Tuning an antibody Fv against a Pcc1-like subunit

The starting design is an antibody Fv modelled against the KEOPS complex Pcc1-like subunit of a Thermoprotei archaeon, or possibly one domain of it.

Target: MHKVELAIEIPERKLLKSLYQSLQAECKAPVDRSGRNIVTVRIVNKNLLISITSKNISNLRAVTNTYLYLIYAALSTLEAVNKY

Starting design: VH: EVQLVESGAEVKKPGASVKVSCKASGYTSTASFMHWVRQAPGQRLEWMGWILPAGGETKYSQKFQDRVTITRDTSASTAYMELSSLRSEDTAIYYCARGGTISLPFGYTISLPFLGYWGQGTLVTVSS VL: QSALTQPASVSGSPGQSITISCTGTSSYDEGLTLVSWFQQHPGKAPKLMLYDVSTRPSGVSSRFSGSKSGNTASLTISGLQAEDEADYYCSSPGDSNRHVFGGGTKLTVL

Structure prediction before any mutation:
Amino acid sequence: MHKVELAIEIPERKLLKSLYQSLQAECKAPVDRSGRNIVTVRIVNKNLLISITSKNISNLRAVTNTYLYLIYAALSTLEAVNKY
Amino acid sequence: EVQLVESGAEVKKPGASVKVSCKASGYTSTASFMHWVRQAPGQRLEWMGWILPAGGETKYSQKFQDRVTITRDTSASTAYMELSSLRSEDTAIYYCARGGTISLPFGYTISLPFLGYWGQGTLVTVSS
Amino acid sequence: QSALTQPASVSGSPGQSITISCTGTSSYDEGLTLVSWFQQHPGKAPKLMLYDVSTRPSGVSSRFSGSKSGNTASLTISGLQAEDEADYYCSSPGDSNRHVFGGGTKLTVL
């Protein structure tokens, strides 16, 4: 198994919690169930920590890119809602 | 822009401990992994461990886990590496290094698993 | 112990191209995810030259290029110059960002 860990600092507590909940929902219902890709998301202080574990390098890269895209999209949406 | 500045060279006797500091400037986020890597004279780079300063989580190389402690002071943007029970083969340059980042919308960043920024190195000499 | 194998040395003349290899020992798992290359001049900290196999950071000459085939990553330096004489290391973040470095390759410019 291969593992990558990513970290994002989000000082705004409401946004941090909202992003966490969005990504946690994706972790519980992943698109690829056959590849044994495990993604966990947790909050530590002001950081969102994403741990991605995959059975091979190709899966690790693909899942990592998927979560980078999800984070990008979620931040854009949640910032618009949470700002005002 | 990002700079990592390490503490000065040290001379130690066998059995002592050394604590090397690494101060980050130009970047105030605590989300970035801070790594410690050493290089003995004429030898390869050797990863020792990392800390994620926000929560203080650490990972250590199996070789060093019984002797290394990595800590941080987030208010000073500084990480520390302490190596105990020093031996002559611990004579090396000790580097701190920080992962690269990806910019996200609205000024956020993601820390990535590669070593984009390096301190200048701290020579630790262990001699009797 | 390093799981990444590099040749101990390589040499070339100014203007030539040279290639430095980095091979994982027994599995694609150990050496080839997000491969990085570092240049190190004597007495200096390592400098990141390439990451994610072939991506150059800002400020790194296009003379430095990278590729991967199977379990082997390669750093190619074209138009070899005297200042390219240095030690070169490959690395991979490994499991949980437990970075693994190759043994290093000394490049001599003749």

Numbering is sequential along each chain. Binder residues carry VH or VL, and residues without a chain label belong to the target.

The long CDR-H3 loop lies across the target's helices and a neighbouring strand. VH L104, P105, F106, Y108 and I110 cover a largely hydrophobic patch that includes I8, L68, Y72 and L75. VH S111 and VL S96 pair with the strand's backbone at A7 and K3. Elsewhere, VH E57 forms a salt bridge with R42, and VL T33 rests against I57.

All structures here are computed, and the effect of each mutation is inferred from those predictions, not measured. Each step is compared with the parent sequence, the best design up to that point.

Step 1. Problem: VH P105 lies against Y72, VL D29 has no consistent partner, and VL S96 shares a backbone hydrogen bond with K3. What follows from combining VH P105W, VL D29H and VL S96G? Solution: The predicted effect is negative, and the starting design remains the parent. The variant cannot be placed reliably on the target. Tryptophan may be too bulky beside the helix, but no single mutation can be blamed.

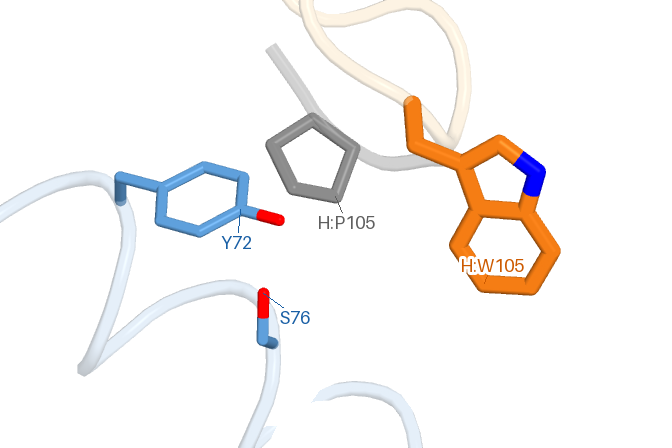
VH P105W near Y72 and S76, with the old side chain gray, the new one orange and target residues blue. Here and below, any dashes link polar atoms that lie close in one sampled model; only those that persist from model to model count as bonds in the text.

Step 2. Problem: VH F106 sits on a helix, touching L75, S76 and E79. What does the smaller, aliphatic side chain of VH F106L do? Solution: It is predicted to strengthen binding and is carried forward. The leucine meets L78 and E79, and VH P105 now reaches L75 and S76, although VH I110 loses I71. Removing the ring probably lets this part of the loop settle against the helix.

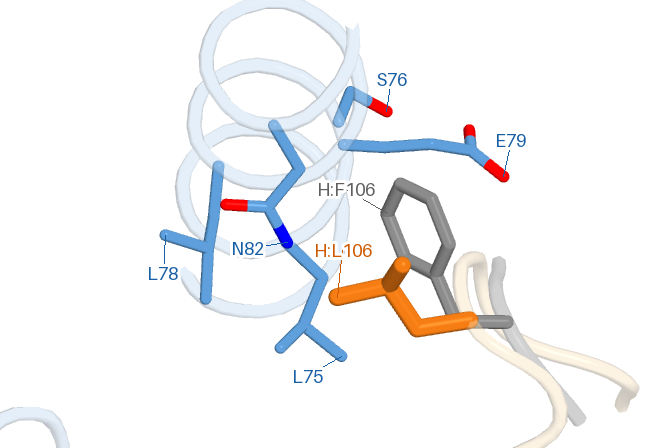
VH F106L with target L75, S76, L78, E79 and N82.

Step 3. Problem: VL T33, in CDR-L1, touches the hydrophobic I57. How does VL T33P fare? Solution: The mutation is predicted to be beneficial and joins the parent sequence. Proline keeps the I57 contact, while VH W50 gains one with E5 and VH T30 loses a hydrogen bond to E9. A nonpolar ring may suit isoleucine better than a hydroxyl does, and it may also stiffen the loop.

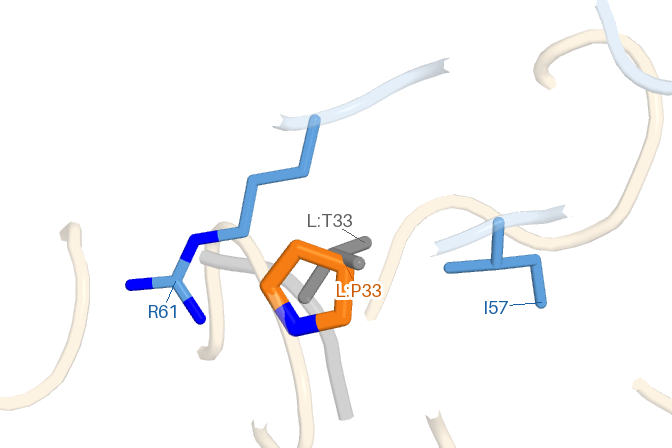
VL T33P near I57 and R61, with the old binder overlaid on the new pose.

Step 4. Problem: VH L106 contacts L78 and E79. With proline now at VL 33, what happens when VH L106F restores the ring? Solution: The predicted effect is strongly negative, so leucine stays. Phenylalanine touches S76 and E79 but misses L78, and VH P105 loses S76. New hydrogen bonds elsewhere do not compensate. As in step 2, leucine seems to fit this helix better.

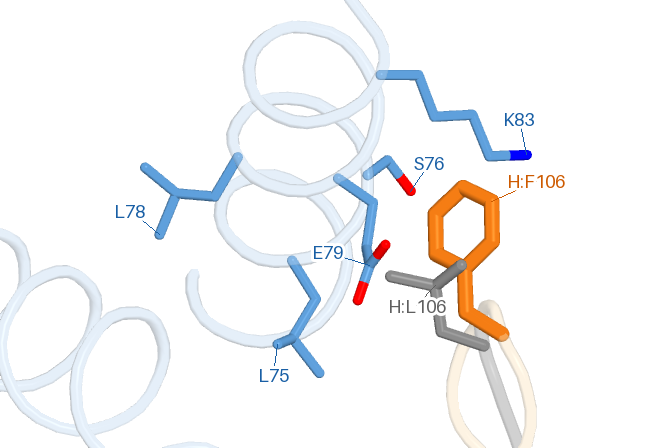
VH L106F beside target L75, S76, L78, E79 and K83.

Step 5. Problem: VL N97 only grazes K3, V4 and E5. What comes of placing a positive charge there with VL N97R? Solution: The mutation is predicted to be neutral and is not kept. Arginine forms a salt bridge with E5 but also lies against the like-charged K3, and the bridge from VH E57 to R42 disappears. The gains and losses plausibly cancel.

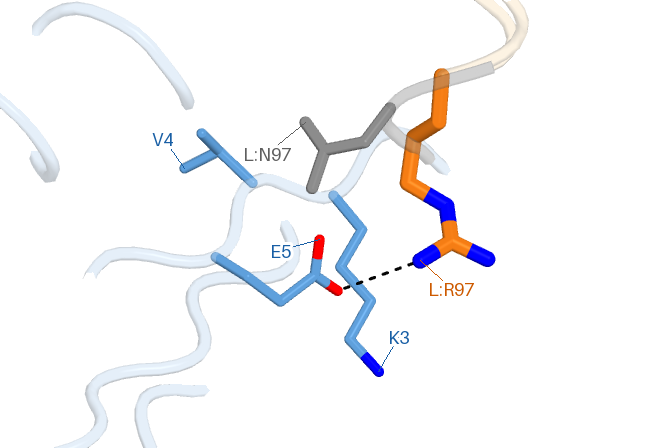
VL N97R with target K3, V4 and E5.

Step 6. Problem: VH I110 nestles against L6, I8 and L68, between strand and helix. What is the effect of VH I110P? Solution: It is predicted to weaken binding sharply and is dropped. No dependable bound arrangement emerges. Proline probably fills this hydrophobic space poorly, and it may distort the backbone just where VH S111 pairs with the strand.

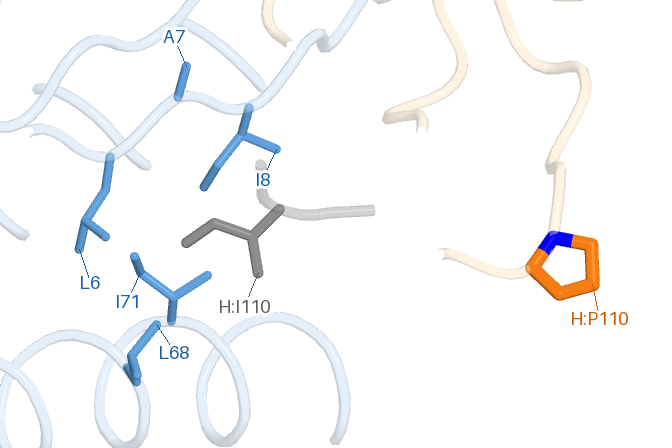
VH I110P near L6, A7, I8, L68 and I71, with the variant overlaid on the earlier design's pose.

Step 7. Problem: VH P105 lies against Y72, L75 and S76. How does the interface respond to VH P105R? Solution: The change is predicted to be highly deleterious, and proline stays. The variant's position on the target is uncertain, so any explanation is tentative. A long, charged side chain may not fit where a compact ring both covers the helix and shapes the loop. The tryptophan variant in step 1 is consistent with a size limit.

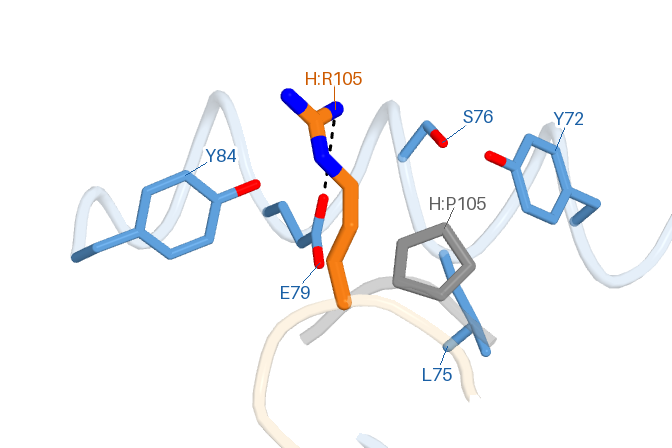
VH P105R with target Y72, L75, S76, E79 and Y84.

Step 8. Problem: VH L106 touches L78 and E79, VL D95 hydrogen-bonds to target H2, and VL N97 brushes K3, V4 and E5. What do VH L106F, VL D95G and VL N97L do together? Solution: Their predicted effect is strongly negative, and none is kept. The complex has no trustworthy geometry to inspect. VH L106F was already costly alone, so this step says little about either VL mutation.

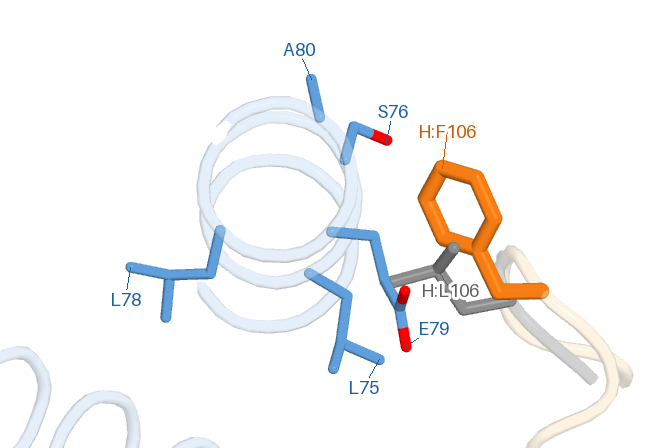
VH L106F among target L75, S76, L78, E79 and A80.

Step 9. Problem: VH L106 still rests on L78 and E79. What does the larger ring system of VH L106W bring? Solution: Binding is predicted to weaken greatly, and the parent is unchanged. Tryptophan contacts E79 and A80 but not L78, while VH P105 loses L75. Both aromatics miss L78, which suggests that the shape of the side chain matters more than its hydrophobic area.

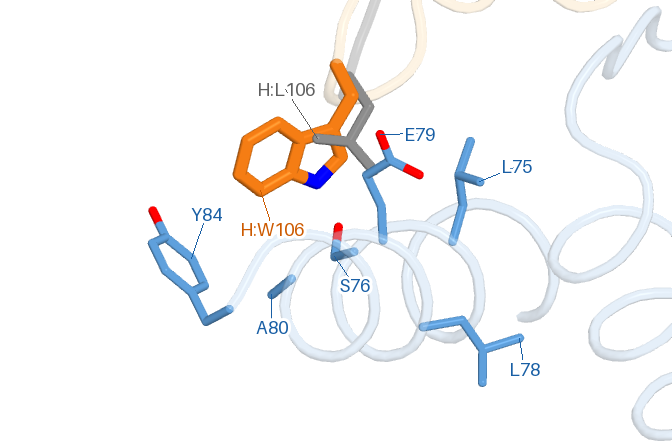
VH L106W with target L75, S76, L78, E79, A80 and Y84.

Step 10. Problem: VH S111 touches A7 and pairs with it backbone to backbone. What happens with VH S111M? Solution: The predicted effect is negative, so serine stays. The backbone bond survives, but the additional close contact with A7 goes. VH W50 also loses E5, and VH L52 loses A7. The longer side chain may crowd its neighbours away from the strand.

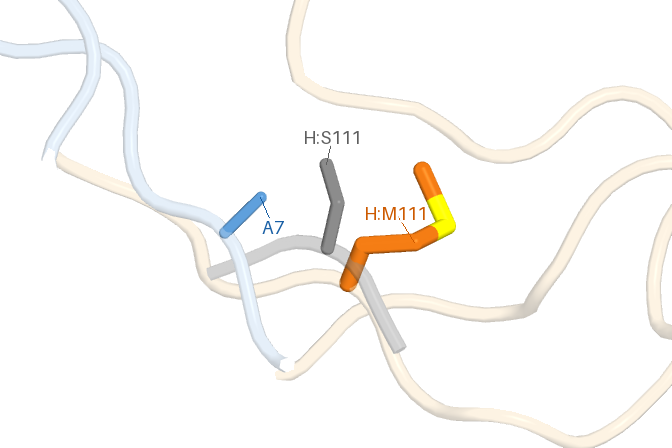
VH S111M beside target A7.

Step 11. Problem: VH Y108 lies against I10, E12, L15 and L75, and hydrogen-bonds to E12. VH Y108F removes only its hydroxyl; what is the result? Solution: The mutation is predicted to be strongly deleterious and is discarded. Phenylalanine touches I10, P11 and L15 but loses E12 and L75, and VH L106 loses L78. The hydroxyl's bond to E12 probably holds the ring, and the nearby loop, in position.

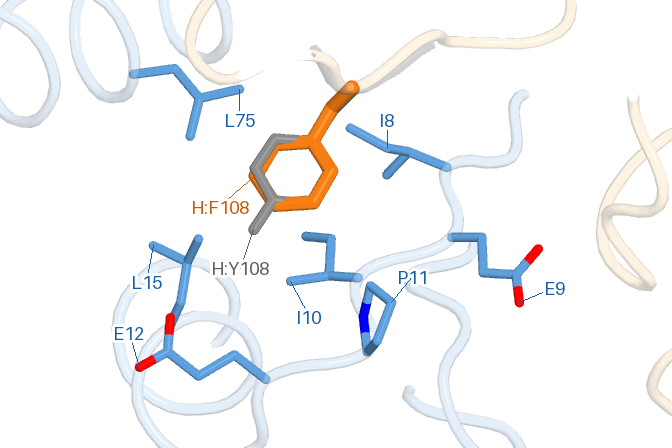
VH Y108F with target I8 through E12, L15 and L75.

Step 12. Problem: VH A31, in CDR-H1, sits against strand residues A7 and I8. How does the larger VH A31L fare? Solution: It is predicted to weaken binding, and alanine is retained. Leucine contacts N47 and L49 instead, while the hydrogen bonds from VH S29 to E9 and from VH T30 to N47 are lost. A small residue seems to let CDR-H1 approach closely enough to make them.

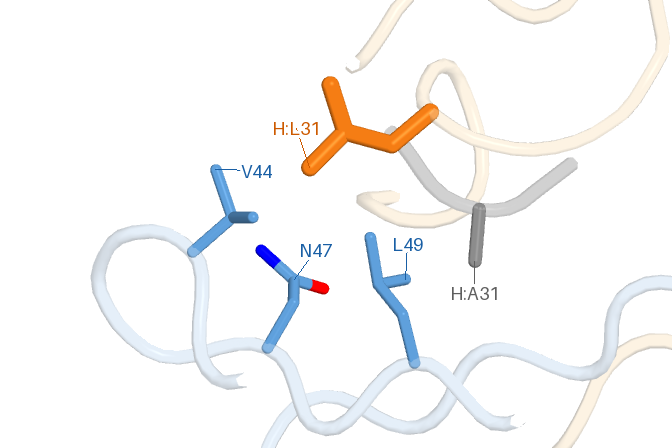
VH A31L near V44, N47 and L49, with the old binder overlaid on the new pose.

Step 13. Problem: VH Y108 bonds to the acidic E12 while also touching I10, L15 and L75. What does VH Y108R change? Solution: The predicted effect is negative, though less so than for phenylalanine, and tyrosine stays. Arginine makes a salt bridge with E12 and keeps L75, but gives up I10 and L15. The position appears to need both a polar partner for E12 and a broad nonpolar face, and each replacement supplies only part of that.

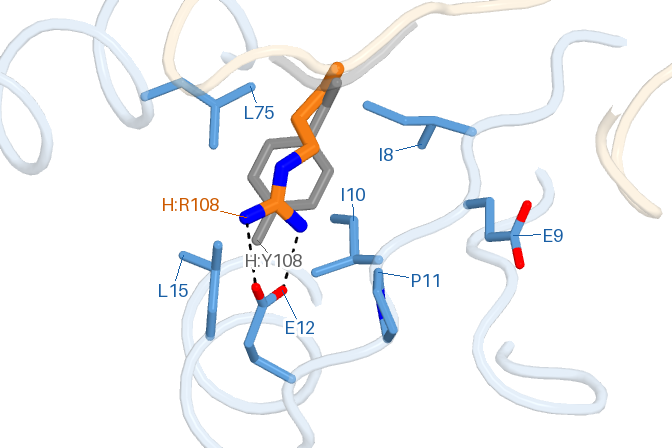
VH Y108R with target I8 through E12, L15 and L75.

Step 14. Problem: VH P113 rests on V4, close to the charged K3 and E5. What follows from VH P113R? Solution: This mutation is predicted to be deleterious and is not adopted. Arginine bonds to the K3 backbone and forms a salt bridge with E5, but the V4 contact goes, as do those of VH W50 with E5 and VH L52 with A7. The new polar bonds apparently do not repay the lost packing and, perhaps, loop rigidity.

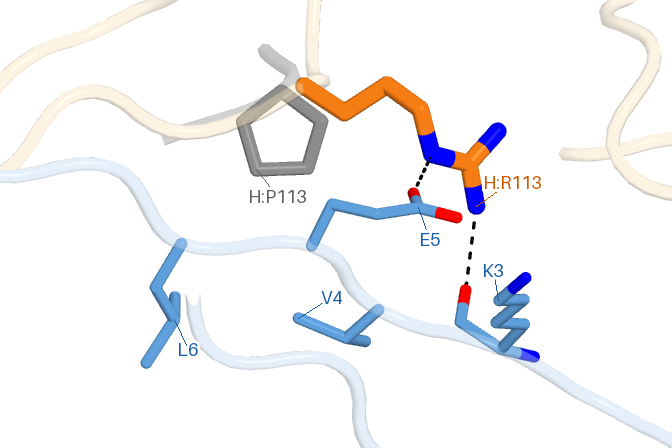
VH P113R beside target K3, V4, E5 and L6.

Step 15. Problem: VH G55 lies just within reach of V44, VH E57 forms a salt bridge with R42, and VL S96 now only skims M1 and K3. What do VH G55S, VH E57D and VL S96G do together? Solution: The predicted effect is positive, and all three enter the parent sequence. VH D57 keeps the R42 bridge, while VH S55 makes only light contact. VL G96 pairs with the K3 backbone, VH S111 and VL N97 add bonds to the backbone at A7 and E5, and VH L112 reaches L68. Better alignment along the strand is a plausible cause, but the credit cannot be divided.

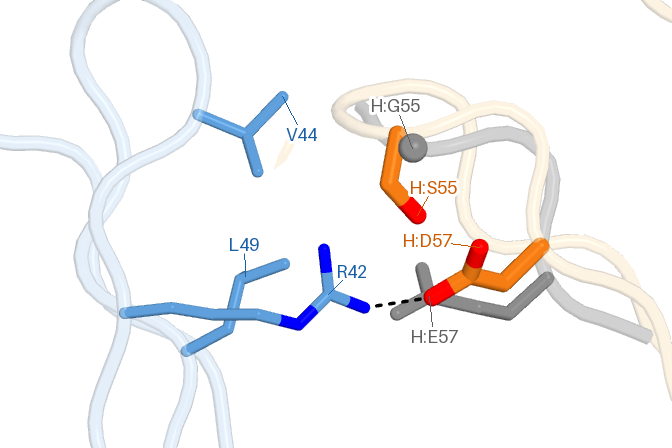
VH E57D and VH G55S with target R42, V44 and L49.

Step 16. Problem: VH D57 bridges to R42, VH S111 hydrogen-bonds to the A7 backbone, and VL G94 grazes K3. What comes of VH D57S, VH S111V and VL G94T? Solution: The set is predicted to weaken binding and is left out. Neither VH S57 nor VL T94 holds a consistent contact. VH V111 keeps the backbone pairing but lacks serine's additional hydrogen bond. Losing that bond and the salt bridge could explain the decline, though neither loss is isolated.

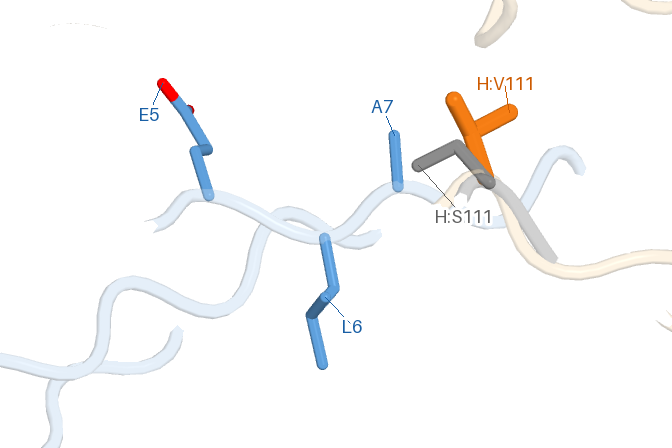
VH S111V with target E5, L6 and A7.

The best design is the one from step 15, carrying VH G55S, E57D and F106L with VL T33P and S96G. It is predicted to bind far better than the starting design, although its modelled interface is only moderately certain.

Final design: VH: EVQLVESGAEVKKPGASVKVSCKASGYTSTASFMHWVRQAPGQRLEWMGWILPASGDTKYSQKFQDRVTITRDTSASTAYMELSSLRSEDTAIYYCARGGTISLPLGYTISLPFLGYWGQGTLVTVSS VL: QSALTQPASVSGSPGQSITISCTGTSSYDEGLPLVSWFQQHPGKAPKLMLYDVSTRPSGVSSRFSGSKSGNTASLTISGLQAEDEADYYCSSPGDGNRHVFGGGTKLTVL

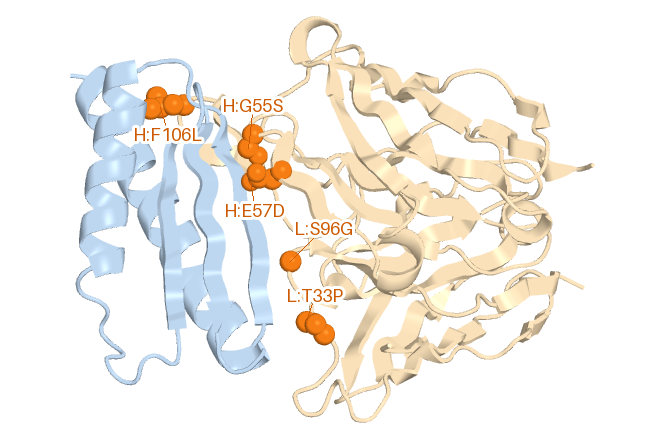
The final complex, with the target pale blue, the binder pale orange and side chains that differ from the start as orange spheres.

For this target, the predictions favor a CDR-H3 that fits the hydrophobic patch closely. They favor compact proline at VH 105 against Y72 and L75, leucine at VH 106 reaching L78, and isoleucine at VH 110 against I8 and L68. At VH 108 they favor tyrosine, which covers I10, L15 and L75 while bonding to E12.

Along the strand, the preferred designs pair with the backbone at K3 and A7, keeping small residues at VH 31 and VH 111 and proline at VH 113 against V4. Proline at VL 33 suits I57. An acidic VH 57 facing R42 and glycine at VL 96 also feature, though their support comes from combined mutations.

The predictions argue against aromatics at VH 106, bulk at VH 31, 105 or 111, proline at VH 110, and removing the hydroxyl at VH 108. They also discourage trading nonpolar contact for a salt bridge, since none of the arginines tried improves predicted binding.